# Mutational analysis of a minibinder against a Streptosporangiales VOC family protein

Target, a VOC family protein from Streptosporangiales: MTTTTLASVVFDCADPAALAAFYAKATGWRVGSGDADFAVLEGGPVSVAFQRVEGYRGPGWPDDAKHAHLDLKVADVETATKDLAALGATVPEFQPGGGDWTVLLDPEGHPFCVMSS

Starting design, a 75-residue minibinder: SKRIILKLKRLSDGRIEAIVREEDDDDEVSVTFNVEVEASIDEIIDEGDYRFVRVKFFDKNGDEILSLTFAFKSS

The site centred on the target strands bearing Ser8 to Phe11 and His67 to Asp71, flanked by loop residues including Trp61, Lys66, Phe94 and Trp101. The binder's sixth strand paired with the second of these strands through backbone hydrogen bonds. All structures and outcomes below were computed, and none was measured.

## I45Y+S67V

Binder Ile45 rested against target Trp101, while binder Ser67 hydrogen-bonded to target Asp71 and paired with its backbone. I45Y+S67V was predicted to be detrimental to binding relative to the starting design, which remained the working design. The mutant could not be placed reliably on the target. Valine lacks a hydroxyl to offer Asp71, and tyrosine may have crowded Trp101, but the two effects were not separated.

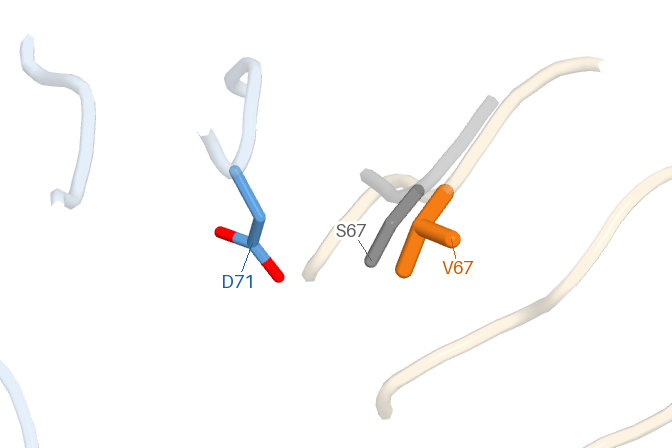
S67V beside target Asp71, with the old side chain in gray, the new one in orange and target residues in blue. These views use one predicted model apiece and draw its polar contacts as dashes; a bond that most other predictions lack is treated as absent in the text.

## L66M

Binder Leu66 lay against target Val9 and Val46. Computationally, the binder carrying L66M bound less favorably than the working design, and it was set aside. No dependable binding mode emerged. Methionine is also hydrophobic, so the valines may have suited the shorter, branched shape of leucine.

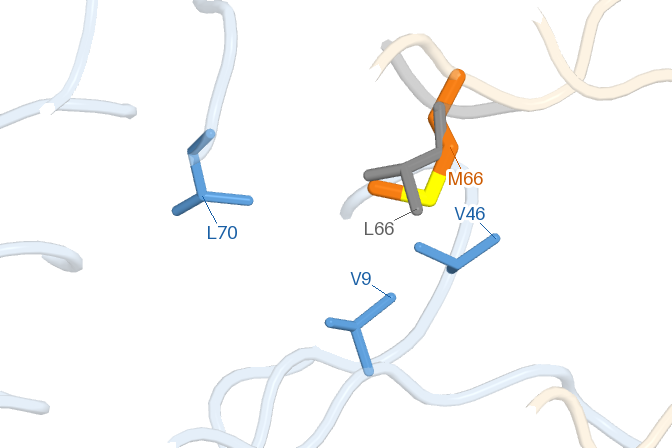
L66M with target Val9, Val46 and Leu70.

## L68Y

Binder Leu68 contacted target Leu70 and made a backbone hydrogen bond to Asp71. The predicted effect of L68Y on affinity was detrimental, and leucine was retained. The mutant's position on the target was uncertain. A large ring with a polar tip probably fitted poorly in this nonpolar spot beside the paired strands.

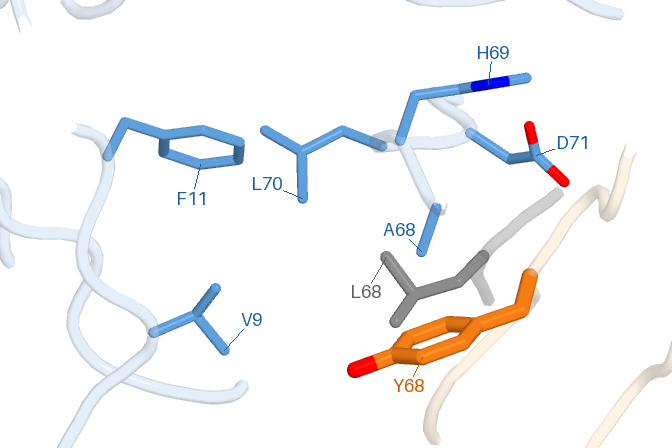
L68Y among target Val9, Phe11 and Ala68 to Asp71.

## E47D+Y50L

Binder Glu47 touched target Phe94 and Pro96. Binder Tyr50 touched target Pro62 and Phe94 and hydrogen-bonded to the Pro62 backbone. The E47D+Y50L variant was expected to bind more avidly than the working design, and replaced it.

Both new residues kept the nonpolar contacts, although Leu50 gave up the hydrogen bond. Binder Glu28 gained a backbone hydrogen bond to target Lys66, while binder Asp25 and Phe72 lost touch with that lysine and binder Ala71 lost its packing against target His67. Smaller side chains may have settled more easily against the target loops, though this mutant alone could not apportion the credit.

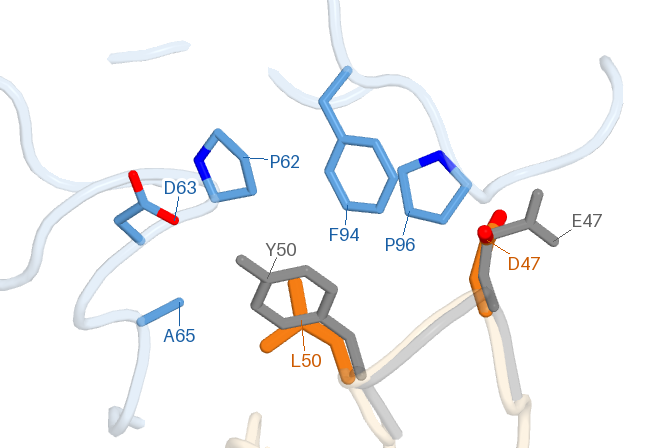
E47D+Y50L with target Pro62, Ala65, Phe94 and Pro96.

## A71V

Binder Ala71 met the target only through backbone pairing with His67. A71V was predicted to benefit binding relative to the working design and was carried forward.

Val71 kept the pairing and added side-chain contacts with target Ala65 and His67. Binder Leu50 shifted from target Pro62 to Ala65, and the Glu28–Lys66 and Asp47–Phe94 contacts lapsed. Valine favors β-strands, and its extra methyl groups probably filled space that alanine had left empty.

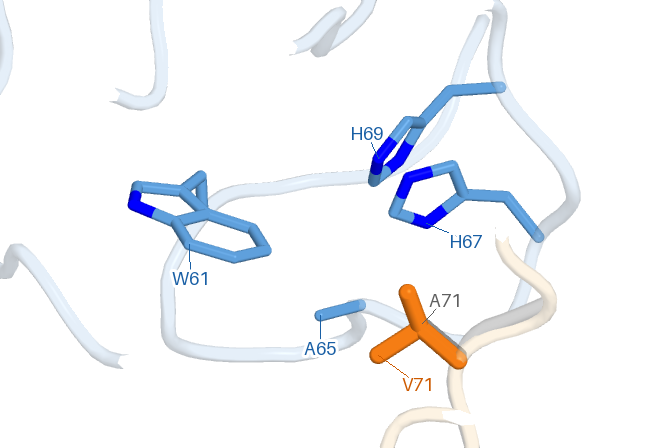
A71V with target Trp61, Ala65, His67 and His69.

## N34V+E38D

Binder Asn34 touched target Ala7, hydrogen-bonded to its backbone and paired with the backbone of Ser8. Binder Glu38 had no persistent target contact. In the model, N34V+E38D bound far less favorably than the working design and was discarded. No reliable complex was obtained. Loss of the asparagine amide was the more obvious suspect, since Glu38 lay outside the interface.

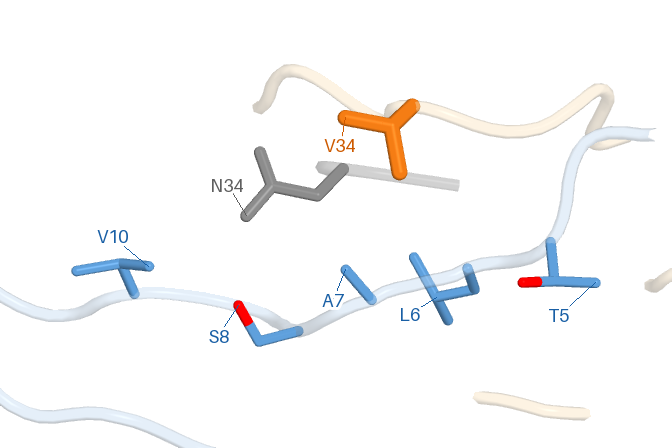
N34V, from the double mutant, with target Thr5 to Ser8 and Val10.

## N34V

Here binder Asn34, the partner of target Ala7 and Ser8, was replaced alone. The computed effect on affinity was strongly detrimental, and asparagine stayed. The binder again lacked a well-defined placement, so E38D was not needed for that result. Valine suits a strand, but its side chain cannot hydrogen-bond, which this edge of the site appeared to require.

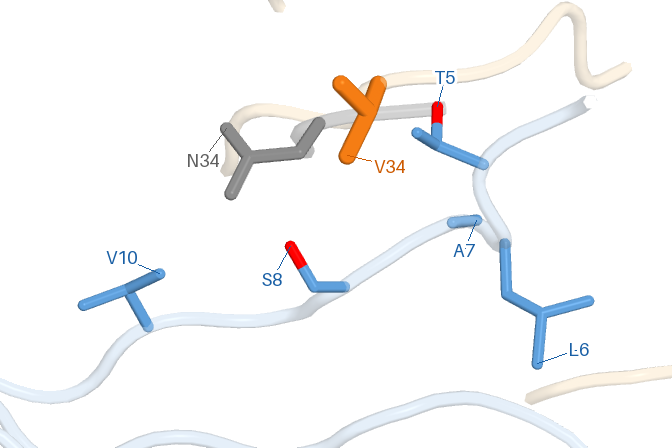
N34V with target Thr5 to Ser8 and Val10.

## I45A+V71F

Binder Ile45 contacted target Trp101, and binder Val71 sat against target Ala65 and His67. The I45A+V71F variant was predicted to bind much less avidly than the working design and was not kept. It could not be docked with confidence. Alanine would cover less of the tryptophan, and phenylalanine might overfill the space by His67; either or both could have been responsible.

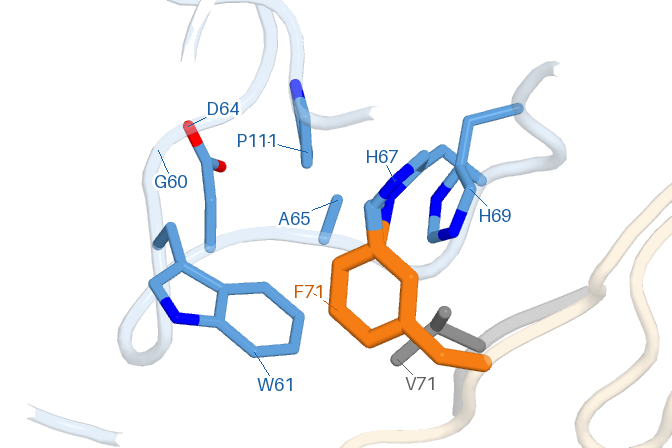
V71F with surrounding target residues, including Trp61, Ala65, His67 and His69.

## N34V+D63N

This mutant combined replacement of binder Asn34, next to target Ala7 and Ser8, with a change at binder Asp63, a loop residue without lasting target contacts. N34V+D63N was predicted to be highly detrimental relative to the working design, which stood. The binding mode was again unresolved. Removing the loop charge evidently did not offset N34V.

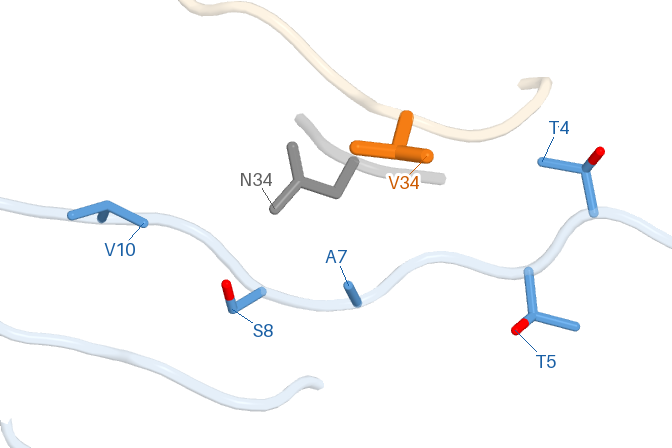
N34V, from the double mutant, with target Thr4, Thr5, Ala7, Ser8 and Val10.

## V71I

Binder Val71 paired with the backbone of target His67 and contacted both that residue and Ala65. Computationally, the binder carrying V71I bound far less favorably than the working design, so valine was retained. No trustworthy placement was found. That one added carbon had such an effect suggested a tight space, which valine filled better than alanine and larger residues overfilled.

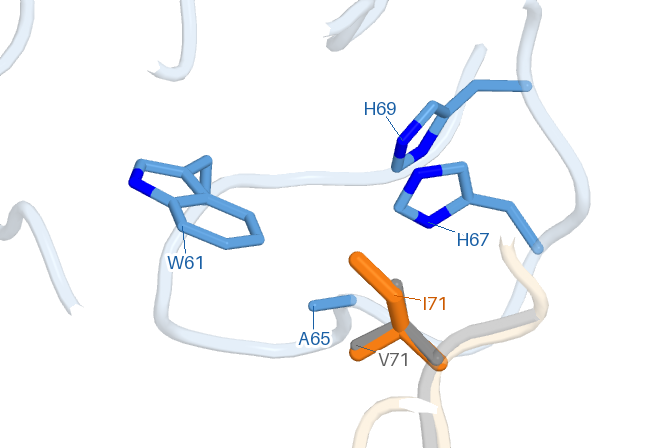
V71I with target Trp61, Ala65, His67 and His69.

## V35G

Binder Val35, in a loop, only grazed target Leu6 and Ser8. The expected effect of V35G on affinity was beneficial, and the mutant became the working design. Gly35 made just a faint contact with target Ala7, so direct contacts did not explain the gain. A more flexible backbone may have helped the adjoining strand settle against the target.

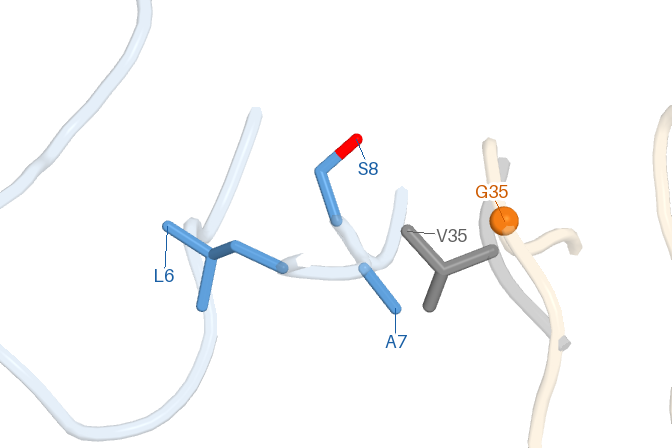
V35G with target Leu6, Ala7 and Ser8.

## D27Y

Binder Asp27 lay against target Lys66 and formed a salt bridge with it. The D27Y variant was predicted to bind far less avidly than the working design and was dropped.

Tyr27 still touched Lys66, as binder Phe72 now did, but the salt bridge was gone. Also lost were the pairing of binder Thr32 with target Val10, a hydrogen bond from binder Asp47 to the target Gly97 backbone, and the contact of binder Ile65 with target Val46. The charge pair may have helped to hold the whole binder in position.

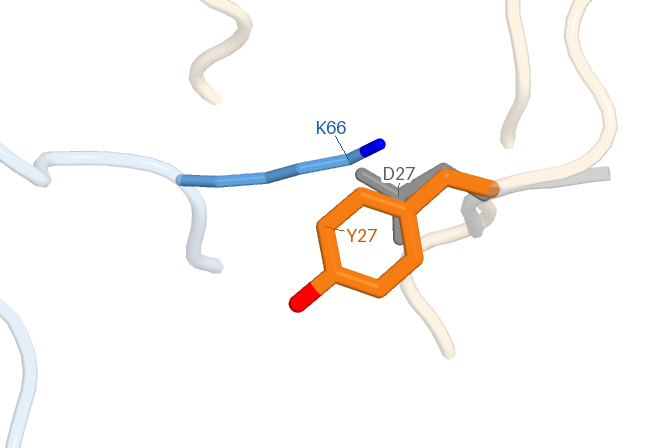
D27Y beside target Lys66.

## L50Y

Binder Leu50 contacted target Ala65 and Phe94. L50Y, which restored the starting residue, was predicted to be strongly detrimental relative to the working design, and leucine was kept.

Tyr50 regained its contact and hydrogen bond with target Pro62 and still touched Phe94, but left Ala65. Binder Asn34 gained backbone pairing with target Ala7, while binder Asp47 lost its bond to Gly97. The added hydrogen bonds did not compensate, which suggested that the compact leucine fitted better and had contributed to the earlier gain from E47D+Y50L.

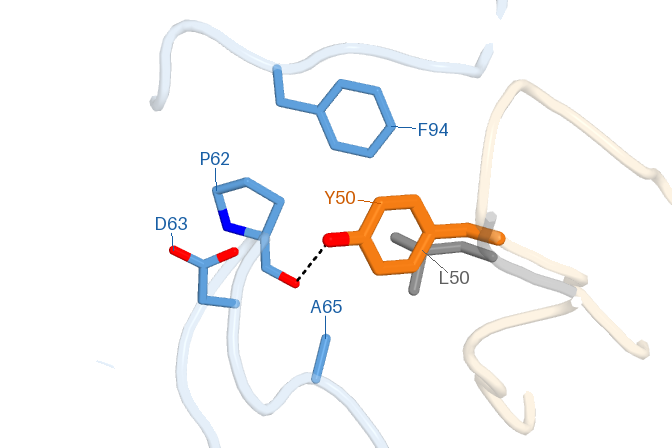
L50Y with target Pro62, Asp63, Ala65 and Phe94.

## F70Y+F72L

Binder Phe70 rested on target Ala68, whereas binder Phe72 had no consistent target contact at this stage. In the model, F70Y+F72L bound more favorably than the working design, and both mutations were adopted.

Tyr70 kept the Ala68 contact and Leu72 stayed clear of the target. Binder Asp47 traded its bond to target Gly97 for contact with Phe94. These small changes did not account for the improvement or assign it to either mutation.

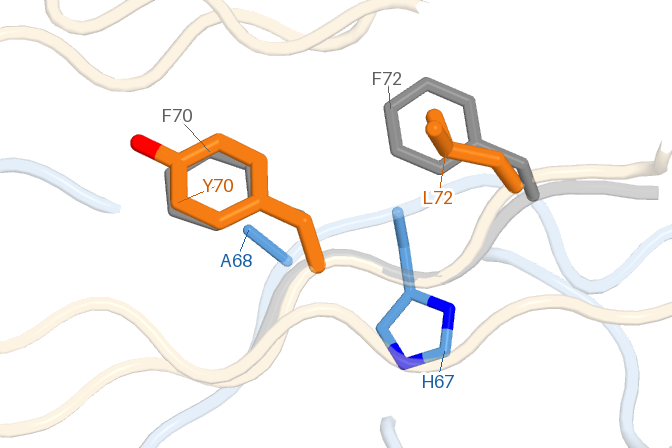
F70Y+F72L with target His67 and Ala68.

## F33I+I45Q

Binder Phe33 lay against target Val9, and binder Ile45 against target Trp101. No effect on affinity was expected from F33I+I45Q, and the working design was left unchanged.

Ile33 preserved the Val9 contact, and Gln45 both touched and hydrogen-bonded to Trp101. Binder Ile65 lost contact with target Val46. Both positions seemed to tolerate substitutes that kept their partners, although opposing effects could have cancelled.

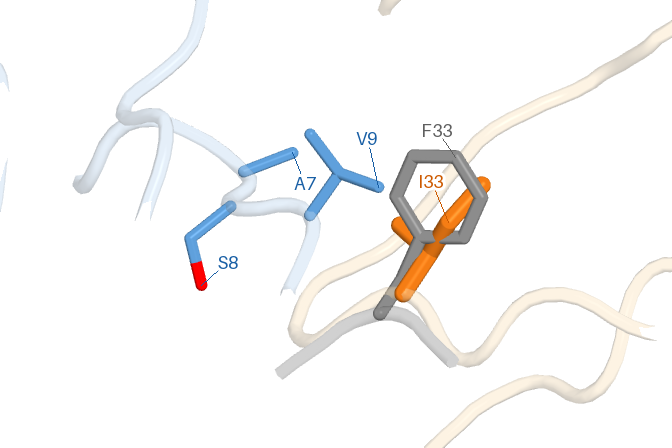
F33I with target Ala7, Ser8 and Val9.

## N34V+Y70F

Binder Asn34 now engaged target Ser8 through both backbone pairing and a further hydrogen bond, and binder Tyr70 contacted target Ala68. The N34V+Y70F variant was predicted to bind less avidly than the working design and was not adopted.

This time the complex remained defined. Val34 kept the backbone pairing but lost the other bond to Ser8, while Phe70 still touched Ala68. The loss matched the earlier N34V results, so it could not establish a role for the Tyr70 hydroxyl.

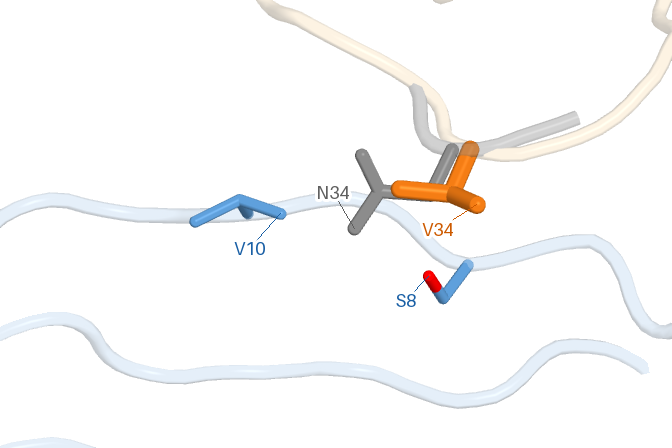
N34V, from the double mutant, with target Ser8 and Val10.

## The best design and the preferences of the site

The best design carried V35G+E47D+Y50L+F70Y+A71V+F72L. It was predicted to bind far better than the starting design, with a confidently modelled interface.

Final sequence: SKRIILKLKRLSDGRIEAIVREEDDDDEVSVTFNGEVEASIDEIIDDGDLRFVRVKFFDKNGDEILSLTYVLKSS

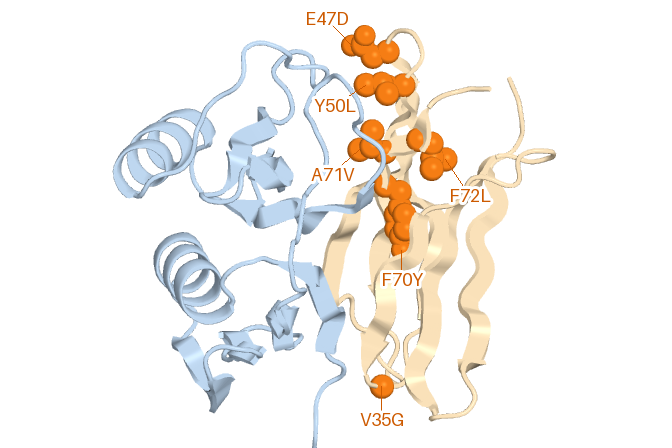
The whole final complex, with the target in pale blue, the binder in pale orange and side chains that differ from the start as orange spheres.

The predictions favored a binder that paired with two target strands: binder Ser67 to Val71 along target Asp71 to His67, and binder Thr32 and Asn34 along target Val10 and Ser8. Closely sized aliphatic side chains were preferred at three spots, namely binder Leu66 against target Val9 and Val46, Leu68 against Leu70, and Val71 against Ala65 and His67. Near target Phe94, the model favored leucine at binder position 50, alongside Asp47. Tyr70 covered target Ala68, positions 33 and 45 appeared more permissive, and glycine was preferred to valine at loop position 35.

The favored polar residues were binder Asp27, opposite target Lys66, and binder Asn34, beside target Ser8. Salt bridges from binder Arg54 to target Asp71 and from binder Glu64 to target Lys73 were also present, as was contact of binder Phe52 with target Trp61, Pro96 and Trp101, but these positions were not varied. The predictions argued against removing the charge at binder position 27 or the amide at 34, against methionine at 66, against tyrosine at 50 or 68, and against anything larger than valine at 71.